# Designing a minibinder against an acyl-CoA thioester hydrolase

The binder covers a broad surface of this enzyme from Ekhidna: the exposed edge of a β-sheet, a helix beside it, and a largely hydrophobic patch where the sheet meets a loop near the C-terminus. It reaches them with a short strand and three helices, in a chain of 86 residues.

Target sequence: MKIFENKITVTKDHLDFNDHVNNLVYMQWALDISREHWLSEINEEINEDYFWMVRSHHVEYEKQAFLGDEIIVKTYVEGYRGPFSNRIVKIFKGEELLVQVKTNWCLIDRETQKLKRVPEEIQILFK

Starting binder sequence: MKVELFPPFFDVAIQLAFKLKFNPKFLKEIEKIYEKYYPEREKIWEKIDKGDEEEQQKLFKKAMKVNKKIVKEIVEAYEKVKKELQ

In silico complex, binder last:
């Protein structure tokens, strides 16, 4: 299980009218790190052949973040079933878990626009 | 708090919410559209999980058509709220 992470400093652009990070911003952070992790492991051929589409997100909001907070985002692939992948994203301030996102992704063949069973060559890249 | 999101609510709705600075009226309209389509959307995807490959492709096309309808309604809600803010 490969864990990928990045760091974010909270700025004014992340805040809602109540001066805490908007819940939708956490979701954007989850998408961003998922894309970064995917791009970090694949080659150009895989990128030309496939893309992922979100089927669903299940999000649990535990605590809030505020201006100037130093955020660590961590992600890994939990598993694969047919054309589907389950990805976990966890968002921290220090050791505090702020948000957890479980995303079910669908692999799509770019040429046919059809669901594609996740190839073994892709699965091994995220183990 | 636990939340379930799916496209186009996750991508289109979020981008338009940013443009309207998370306007509460727009967010309420998005919630209404979500409740309208959630049962049909869930029924399709439950069948996709249980189907063979041929059934999966057929139902996936159907799911994408539902997404197009949702996108149209989200964009219409955005334009309505944008006009009211002028």
């Amino acid at each position: 299980m490969k864990i990928f992470e990045n760091k974010i400093t909270v700025t004014k652009d992340h805040l809602d009218f109540n001066d805490h990070v908007n819940n939708l911003v956490y979701m954007q952070w989850a998408l961003d790190i998922s894309r970064e992790h995917w791009l970090s492991e694949i080659n150009e051929e895989i990128n030309e052949d496939y893309f992922w589409m979100v089927r669903s997100h299940h999000v649990e909001y535990e605590k809030q973040a505020f201006l100037g907070d130093e955020i660590i985002v961590k992600t890994y692939v939990e598993g694969y079933r047919g054309p589907f992948s389950n990805r976990i994203v966890k968002i921290f301030k220090g050791e505090e878990l702020l948000v957890q996102v479980k995303t079910n992704w669908c692999l799509i063949d770019r040429e046919t626009q059809k669901l594609k069973r996740v190839p073994e060559e892709i699965q091994i890249l995220f183990k | 708090m636990k939340v379930e999101l799916f496209p186009p609510f996750f991508d289109v709705a979020i981008q338009l919410a940013f443009k309207l600075k998370f306007n509460p009226k727009f967010l309420k309209e998005i919630e209404k559209i979500y409740e309208k389509y959630y049962p049909e959307r869930e029924k399709i995807w439950e069948k996709i999980d249980k189907g063979d490959e041929e059934e999966q492709q057929k139902l996936f096309k159907k799911a994408m058509k539902v997404n197009k309808k949702i996108v149209k309604e989200i964009v219409e809600a955005y334009e309505k709220v944008k006009k009211e803010l002028q």

Every structure and binding outcome here comes from prediction, and none has been measured. Each step makes several substitutions in the binder and is compared with the best design so far. They are carried forward only if the design improves.

## The helical face and the sheet edge

What happens when V3L, F22Y and F60M come together? The binder's Val3 pairs its backbone with target Val59 and rests on Tyr61, its Phe22 meets target Asn22 and Leu24, and its Phe60 covers target Met53, Ile108 and Leu115. Predicted affinity is far lower. Leu3 keeps the strand contacts, Tyr22 trades Leu24 for Val25, and Met60 loses Ile108. A flexible methionine may fill that patch less well than a flat ring.

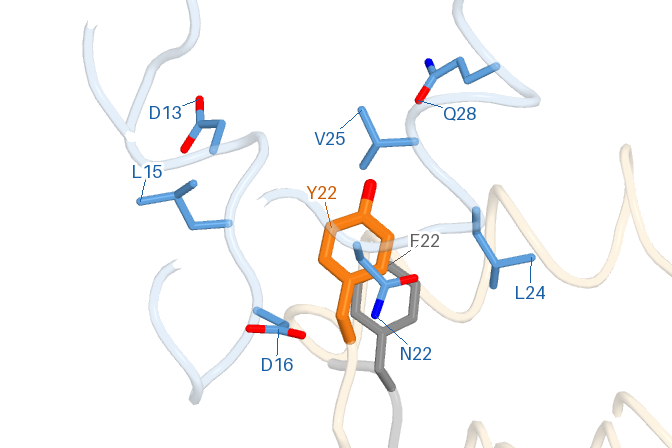
F22Y near target Asn22, Leu24 and Val25, with the old side chain gray, the new one orange and target residues blue. The close-ups each come from a single predicted structure, whose polar contacts are dashed; the text goes by what most predictions agree on, which may be fewer bonds.

How does F60M fare alongside E4D, F10G and K21L? Besides Phe60's patch, this involves target His58 under binder Glu4, target Met27, Leu31 and His57 under binder Phe10, and target Phe17, which binder Lys21 grazes. The result is a far poorer predicted binder. It has no reliable modelled placement, so new contacts cannot be read. Removing two rings and putting glycine in a helix could both be costly.

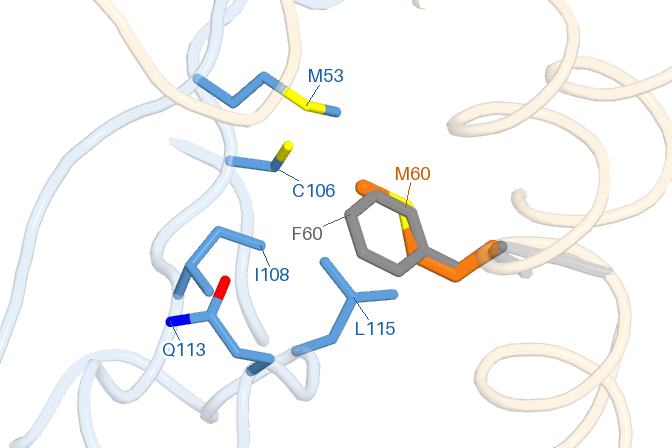
F60M with target Met53, Ile108 and Leu115.

What about E4K, F10T, D11E and M64L? Binder Glu4 and Phe10 have the partners just described, Asp11 has no steady one, and Met64 lies on target Met53. Predicted affinity is higher, and this becomes the best design so far. Lys4 and Leu64 keep their predecessors' contacts, Thr10 retains only target His57, and Glu11 brushes target Leu31 and Val54. Binder Ile14 adds target Met27 and Gln28, so a smaller residue at 10 may let the helix settle differently, although no substitution can be credited alone.

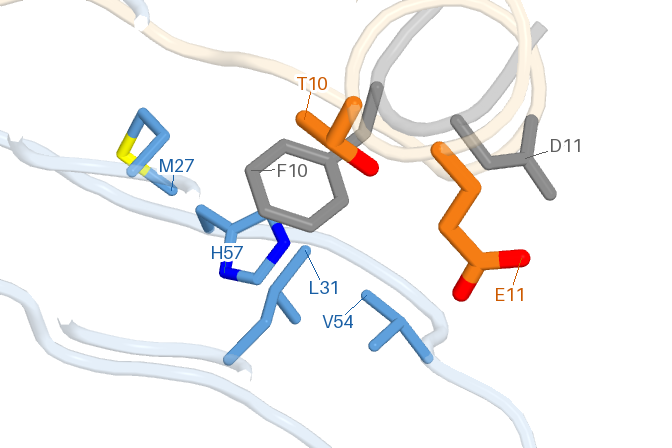
F10T and D11E with target Met27, Leu31, Val54 and His57.

Where do K2Y, F6A, T10N and D49S lead? The binder's Lys2 rests on target Glu60, its Phe6 skims Arg55 and Ser56, its Thr10 meets His57, and its Asp49 forms a salt bridge with Arg55. They give a poorer predicted binder. Tyr2 stays on Glu60 and Ala6 grazes His57, but Asn10 has no steady partner and neutral Ser49 cannot make the salt bridge, a plausible part of the cost.

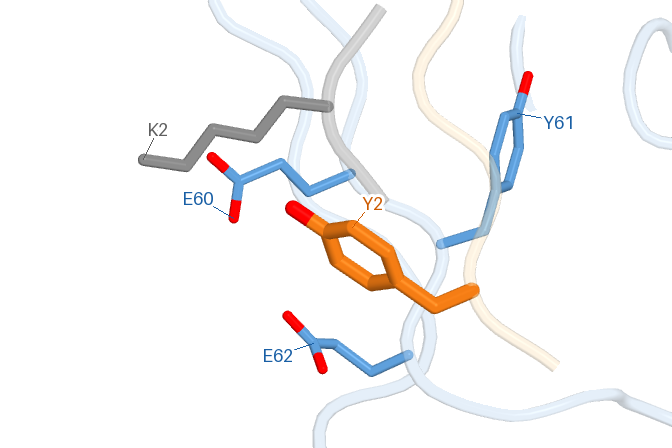
K2Y beside target Glu60, Tyr61 and Glu62, with the old binder laid onto the new pose.

## Around target Arg55 and the C-terminal loop

What follows from F6L, R41I and Q57R? Binder Phe6 touches the sheet lightly, while Arg41 hydrogen-bonds to the backbone of target Arg55. Binder Gln57 lies against target Lys114 and Leu115, bonding to the latter's backbone. Predicted affinity drops. Leu6 gains target Met27 and His57, including a backbone bond to the histidine, but both of the old hydrogen bonds vanish. Arg57 also brings positive charge close to Lys114, which probably adds repulsion.

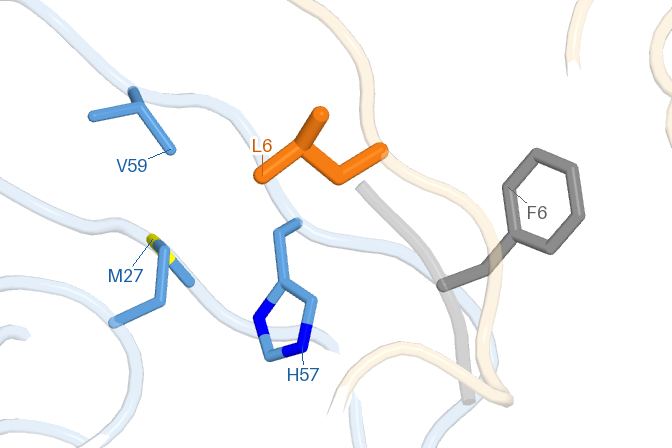
F6L with target Met27, His57 and Val59, the old binder laid onto the new pose.

And P7G, W45F and Q57N? Binder Pro7 sits on target Val54, Trp45 spans target Met53, Arg55, Phe84 and Cys106, and Gln57 holds the loop. Predicted affinity is about the same, so none is kept. Gly7 makes only light contact, Phe45 gives up Met53 and a backbone bond to Arg55, and Asn57 loses Leu115. Compensation may come from binder Glu42, now salt-bridged to Arg55, and Ile48, now on Phe84.

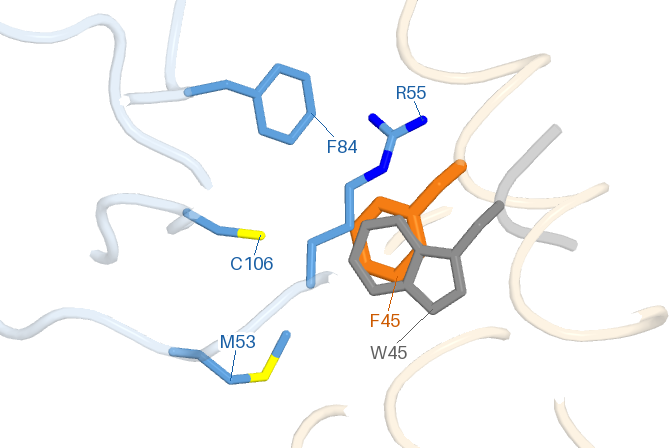
W45F among target Met53, Arg55, Phe84 and Cys106.

What do Q56N, Q57I and F60M do to the third helix? Binder Gln56 grazes target Phe84 and Leu115, next to the loop contacts of Gln57 and the patch under Phe60. This is a poorer predicted binder. Asn56 only brushes Leu115, Met60 again misses Ile108, and Ile57 keeps just Lys114. Isoleucine has no side-chain amide to bond with the loop's backbone, so polar and hydrophobic losses likely combine.

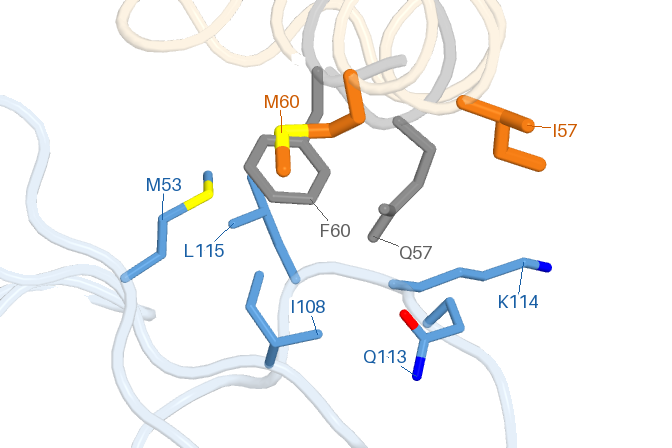
F60M and Q57I with target Met53, Ile108, Lys114 and Leu115.

## Along the rim and the strand

How does the design respond to E11M, F22V and R41Y? The binder's Glu11 brushes target Leu31 and Val54, its Phe22 now rests on Asn22 and Val25, and its Arg41 bonds to Arg55. Predicted affinity is lower. All three replacements make only glancing contact. Valine is probably too short to cover the rim as the ring does, and Tyr41 does not reproduce the hydrogen bond.

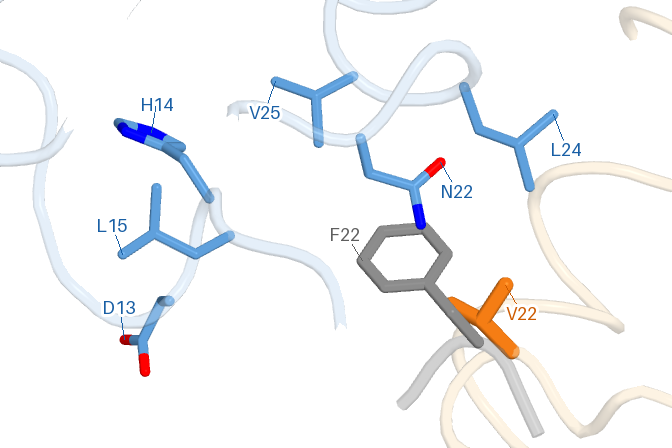
F22V near target Asn22, Leu24 and Val25.

What comes of V3E, K4Y and F22Y? Binder Val3 pairs with target Val59 and touches Tyr61, Lys4 lies on target His58, and Phe22 sits at the rim. Predicted affinity hardly changes. Tyr22 preserves the ring and its partners, while Glu3 and Tyr4 merely skim the sheet. The contacts do not explain why loosening the strand costs so little.

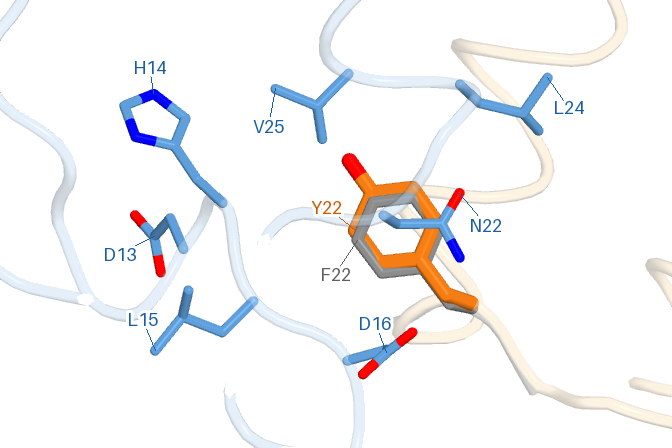
F22Y with target Asn22, Leu24 and Val25.

What if the substitutions are M1I, I14E and F60Y? The binder's Met1 bonds to and lies against target Tyr61, its Ile14 covers Leu24, Met27 and Gln28, and its Phe60 occupies the usual patch. The design is a poorer predicted binder. Ile1 keeps only the backbone bond, while Glu14 and Tyr60 keep their partners. A carboxylate or hydroxyl against greasy residues may pay a price for shedding water.

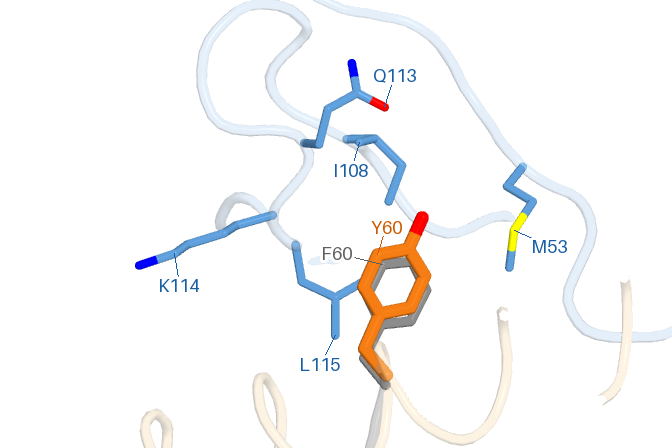
F60Y with target Met53, Ile108 and Leu115.

Do L5V, P7G and T10Q make a difference? Binder Leu5 touches target Met27 and His57 and pairs with the histidine's backbone, Pro7 rests on target Val54, and Thr10 on His57. Predicted affinity stays roughly level. Val5 loses the pairing and Gly7 only grazes the sheet, but Gln10 holds His57. Binder Pro8 gains target Met53, perhaps offsetting the losses.

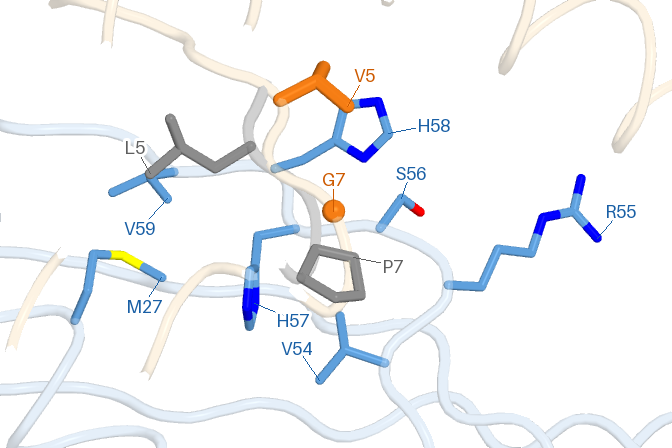
L5V and P7G near target Met27 and the strand from Val54 to Val59.

## The surface around target Met53

What is the effect of F6Y, K21M, L27F and F60H? The binder's Phe6, Lys21 and Leu27 lightly touch the target's sheet edge, Phe17, and Asn22 with Leu24, respectively, while its Phe60 covers the patch. Predicted affinity falls a long way. Yet Tyr6 settles on target Ser56, Phe27 firms up both its contacts, and His60 adds target Lys114, though Met21 has no steady partner. The contacts alone do not account for the fall, but histidine may be too polar here.

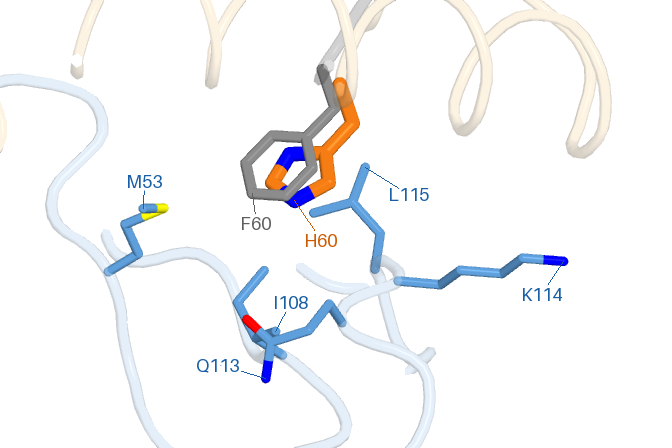
F60H with target Met53, Ile108, Lys114 and Leu115.

How do F6L, E11K and F60M work together? Binder Phe6 skims target Arg55 and Ser56, Glu11 brushes target Leu31 and Val54, and Phe60 reaches target Ile108 as well as Met53 and Leu115. They make a poorer predicted binder. Leu6 again gains target Met27 and His57, but Met60 again loses Ile108, and Lys11 only grazes Leu31. Thinner packing or the charge reversal could be responsible.

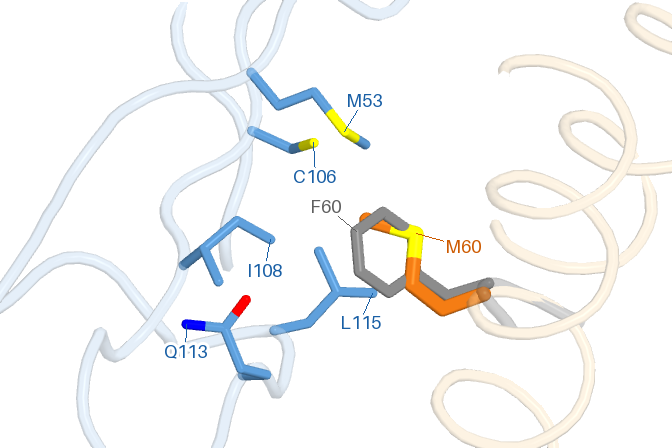
F60M beside target Met53, Ile108 and Leu115.

What happens with P7G, R41W and W45F? Binder Pro7 lies on target Val54, Arg41 bonds to the backbone of target Arg55, and Trp45 stretches from target Met53 to Phe84. This is a better predicted binder, and it becomes the best design so far. Gly7 forms a backbone hydrogen bond with Arg55, perhaps helped by the flexibility and free NH that proline lacks. Trp41 keeps the bond to Arg55 and covers Met53, which Phe45 vacates, and binder Pro8 also reaches Met53. P7G and W45F brought no gain alongside Q57N, so the benefit may depend on this combination.

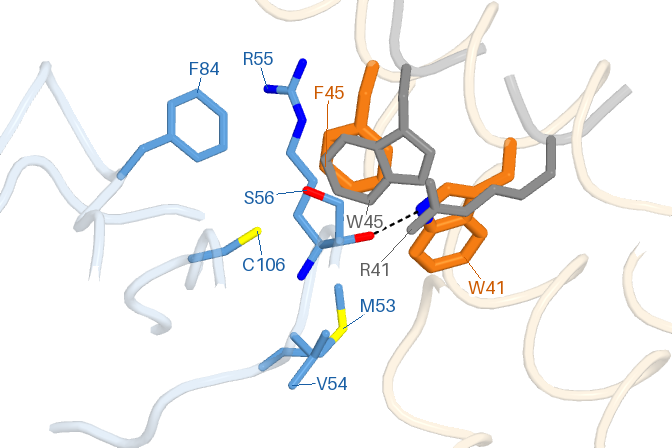
W45F and R41W with target Met53, Arg55, Phe84 and Cys106.

From here, where do F6L, P8Q, F18L and F60W take us? The binder's Phe6 skims the sheet, its Pro8 and Phe60 share target Met53, and its Phe18 lies on target Val25 and Gln28. Predicted affinity is lower. Leu6 remains peripheral, Gln8 keeps Met53, and Trp60 adds target Lys114 and a bond to the backbone of Gln113. However, Leu18 only grazes Gln28 and binder Trp41 leaves Met53, losses that may outweigh the additions.

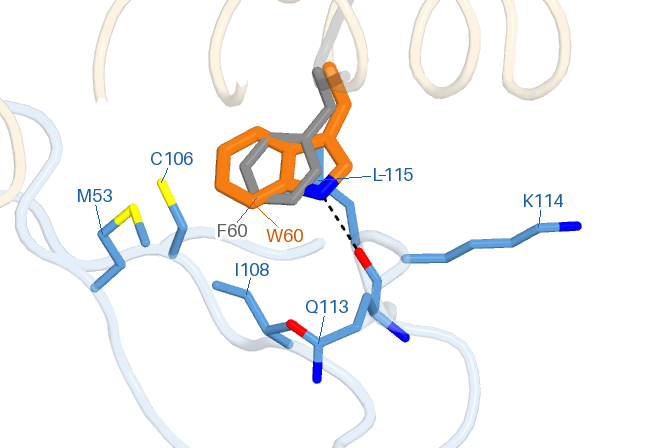
F60W with target Met53, Ile108, Gln113, Lys114 and Leu115.

## The first and second helices

What do E11D, F22M, E46P and L64M bring? Binder Glu11 now rests on target Leu31 and forms a salt bridge with Arg35. Binder Phe22 sits at the rim, while Glu46 and Leu64 graze target Arg55 and Met53, respectively. A far poorer predicted binder results. Met22 adds target Leu24, Pro46 makes a backbone bond to Arg55, and Met64 reaches Met53 as Trp41 leaves it. Asp11 bonds to target His57 but loses Arg35. That loss and a proline straining the second helix are plausible causes.

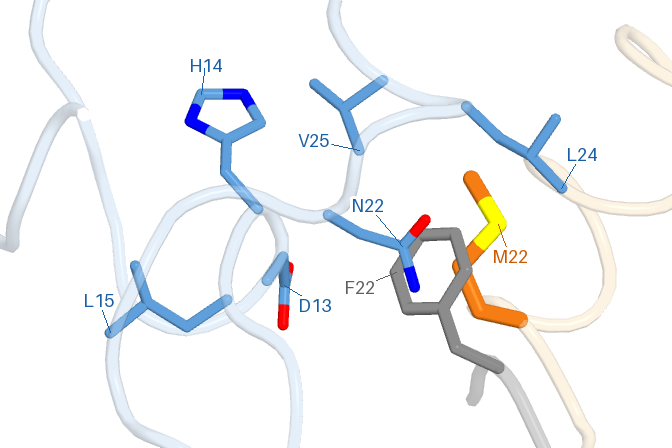
F22M with target Asn22, Leu24 and Val25.

What about M1I, F6Q, I14M and F18I? Binder Met1 meets target Tyr61, Phe6 skims the sheet, and Ile14 and Phe18 together cover target Leu24, Val25, Met27 and Gln28. Predicted affinity is essentially unchanged. Ile1 keeps only its backbone bond, Gln6 stays peripheral, and Ile18 loses Val25. The longer Met14 adds target Leu31, which may balance this.

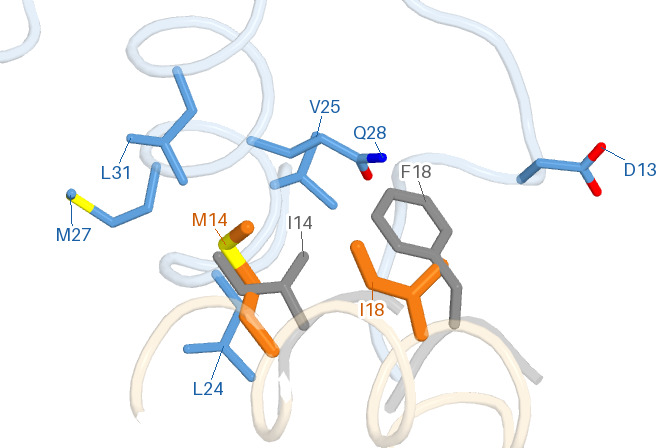
I14M and F18I with target Leu24, Val25, Met27, Gln28 and Leu31.

And M1I with I14V and D49N? Binder Met1 and Ile14 sit as before, and Asp49 now forms salt bridges with target Arg55 and Arg81. Predicted affinity declines. Ile1 again keeps just its backbone bond, Val14 loses target Met27, and binder Phe18 shifts to target Asp13. Asn49 loses both bridges. Its shape resembles aspartate's, which suggests that the charge matters, though the shorter Val14 may share the cost.

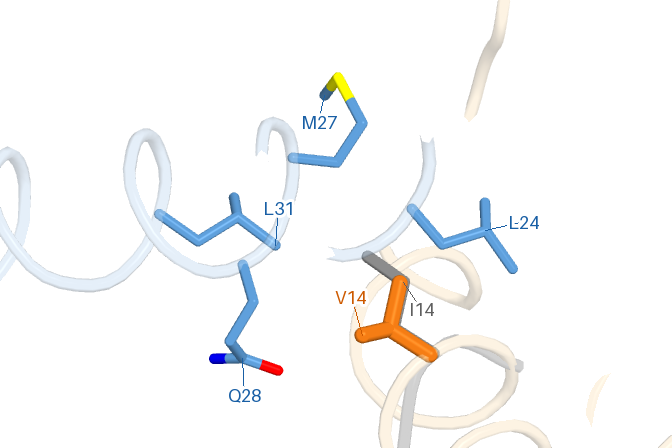
I14V with target Leu24, Met27, Gln28 and Leu31.

How do F18L, F45L and L64M fare? The binder's Phe18 covers target Val25 and Gln28, its Phe45 meets Arg55, Phe84 and Cys106, and its Leu64 grazes Met53. The design is a poorer predicted binder. Leu18 loses Val25, and Leu45 bonds to Arg55 but loses Phe84 and Cys106. Met64 again gains Met53 as binder Trp41 loses it. Leucine probably lacks the reach of either ring.

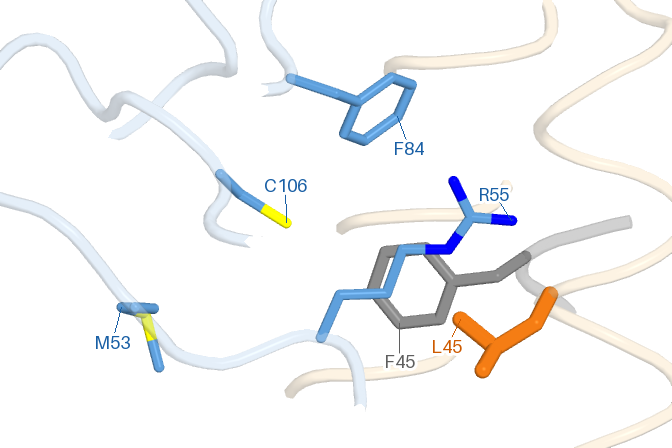
F45L with target Met53, Arg55, Phe84 and Cys106.

## What the target wants

The best design overall carries E4K, F10T, D11E and M64L together with P7G, R41W and W45F. It is a far better predicted binder than the start, with a confidently modelled interface.

Its sequence: MKVKLFGPFTEVAIQLAFKLKFNPKFLKEIEKIYEKYYPEWEKIFEKIDKGDEEEQQKLFKKALKVNKKIVKEIVEAYEKVKKELQ

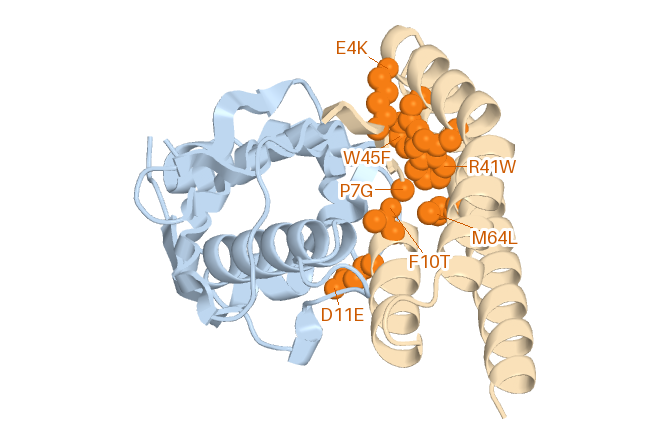
The whole final complex, with the target pale blue, the binder pale orange and side chains that differ from the start as orange spheres.

Because substitutions always came in groups, these preferences are inferences. The predictions favor a binder strand that pairs through positions 1, 3, 5 and 7 with target Tyr61, Val59, His57 and Arg55, though some loosening is tolerated. Against the target's helix, they favor a modest residue such as threonine at binder position 10, isoleucine or methionine at 14, and a ring at 22. Phenylalanine suits 18, where isoleucine is tolerated alongside Met14.

Around the target's Met53, Phe84, Ile108 and Leu115, they favor aromatic packing from binder Trp41, Phe45 and Phe60, with binder Gln57 bonding to the loop's backbone. They also favor acids facing the target's arginines: binder Glu11 for Arg35, and Asp49 for Arg55 and Arg81.

The changes to avoid are neutralizing those acids, placing positive charge beside target Lys114, putting proline inside the second helix, shrinking Phe45, and replacing Phe60. Every design that altered Phe60 has lower predicted affinity, even when the new side chain touches more of the target.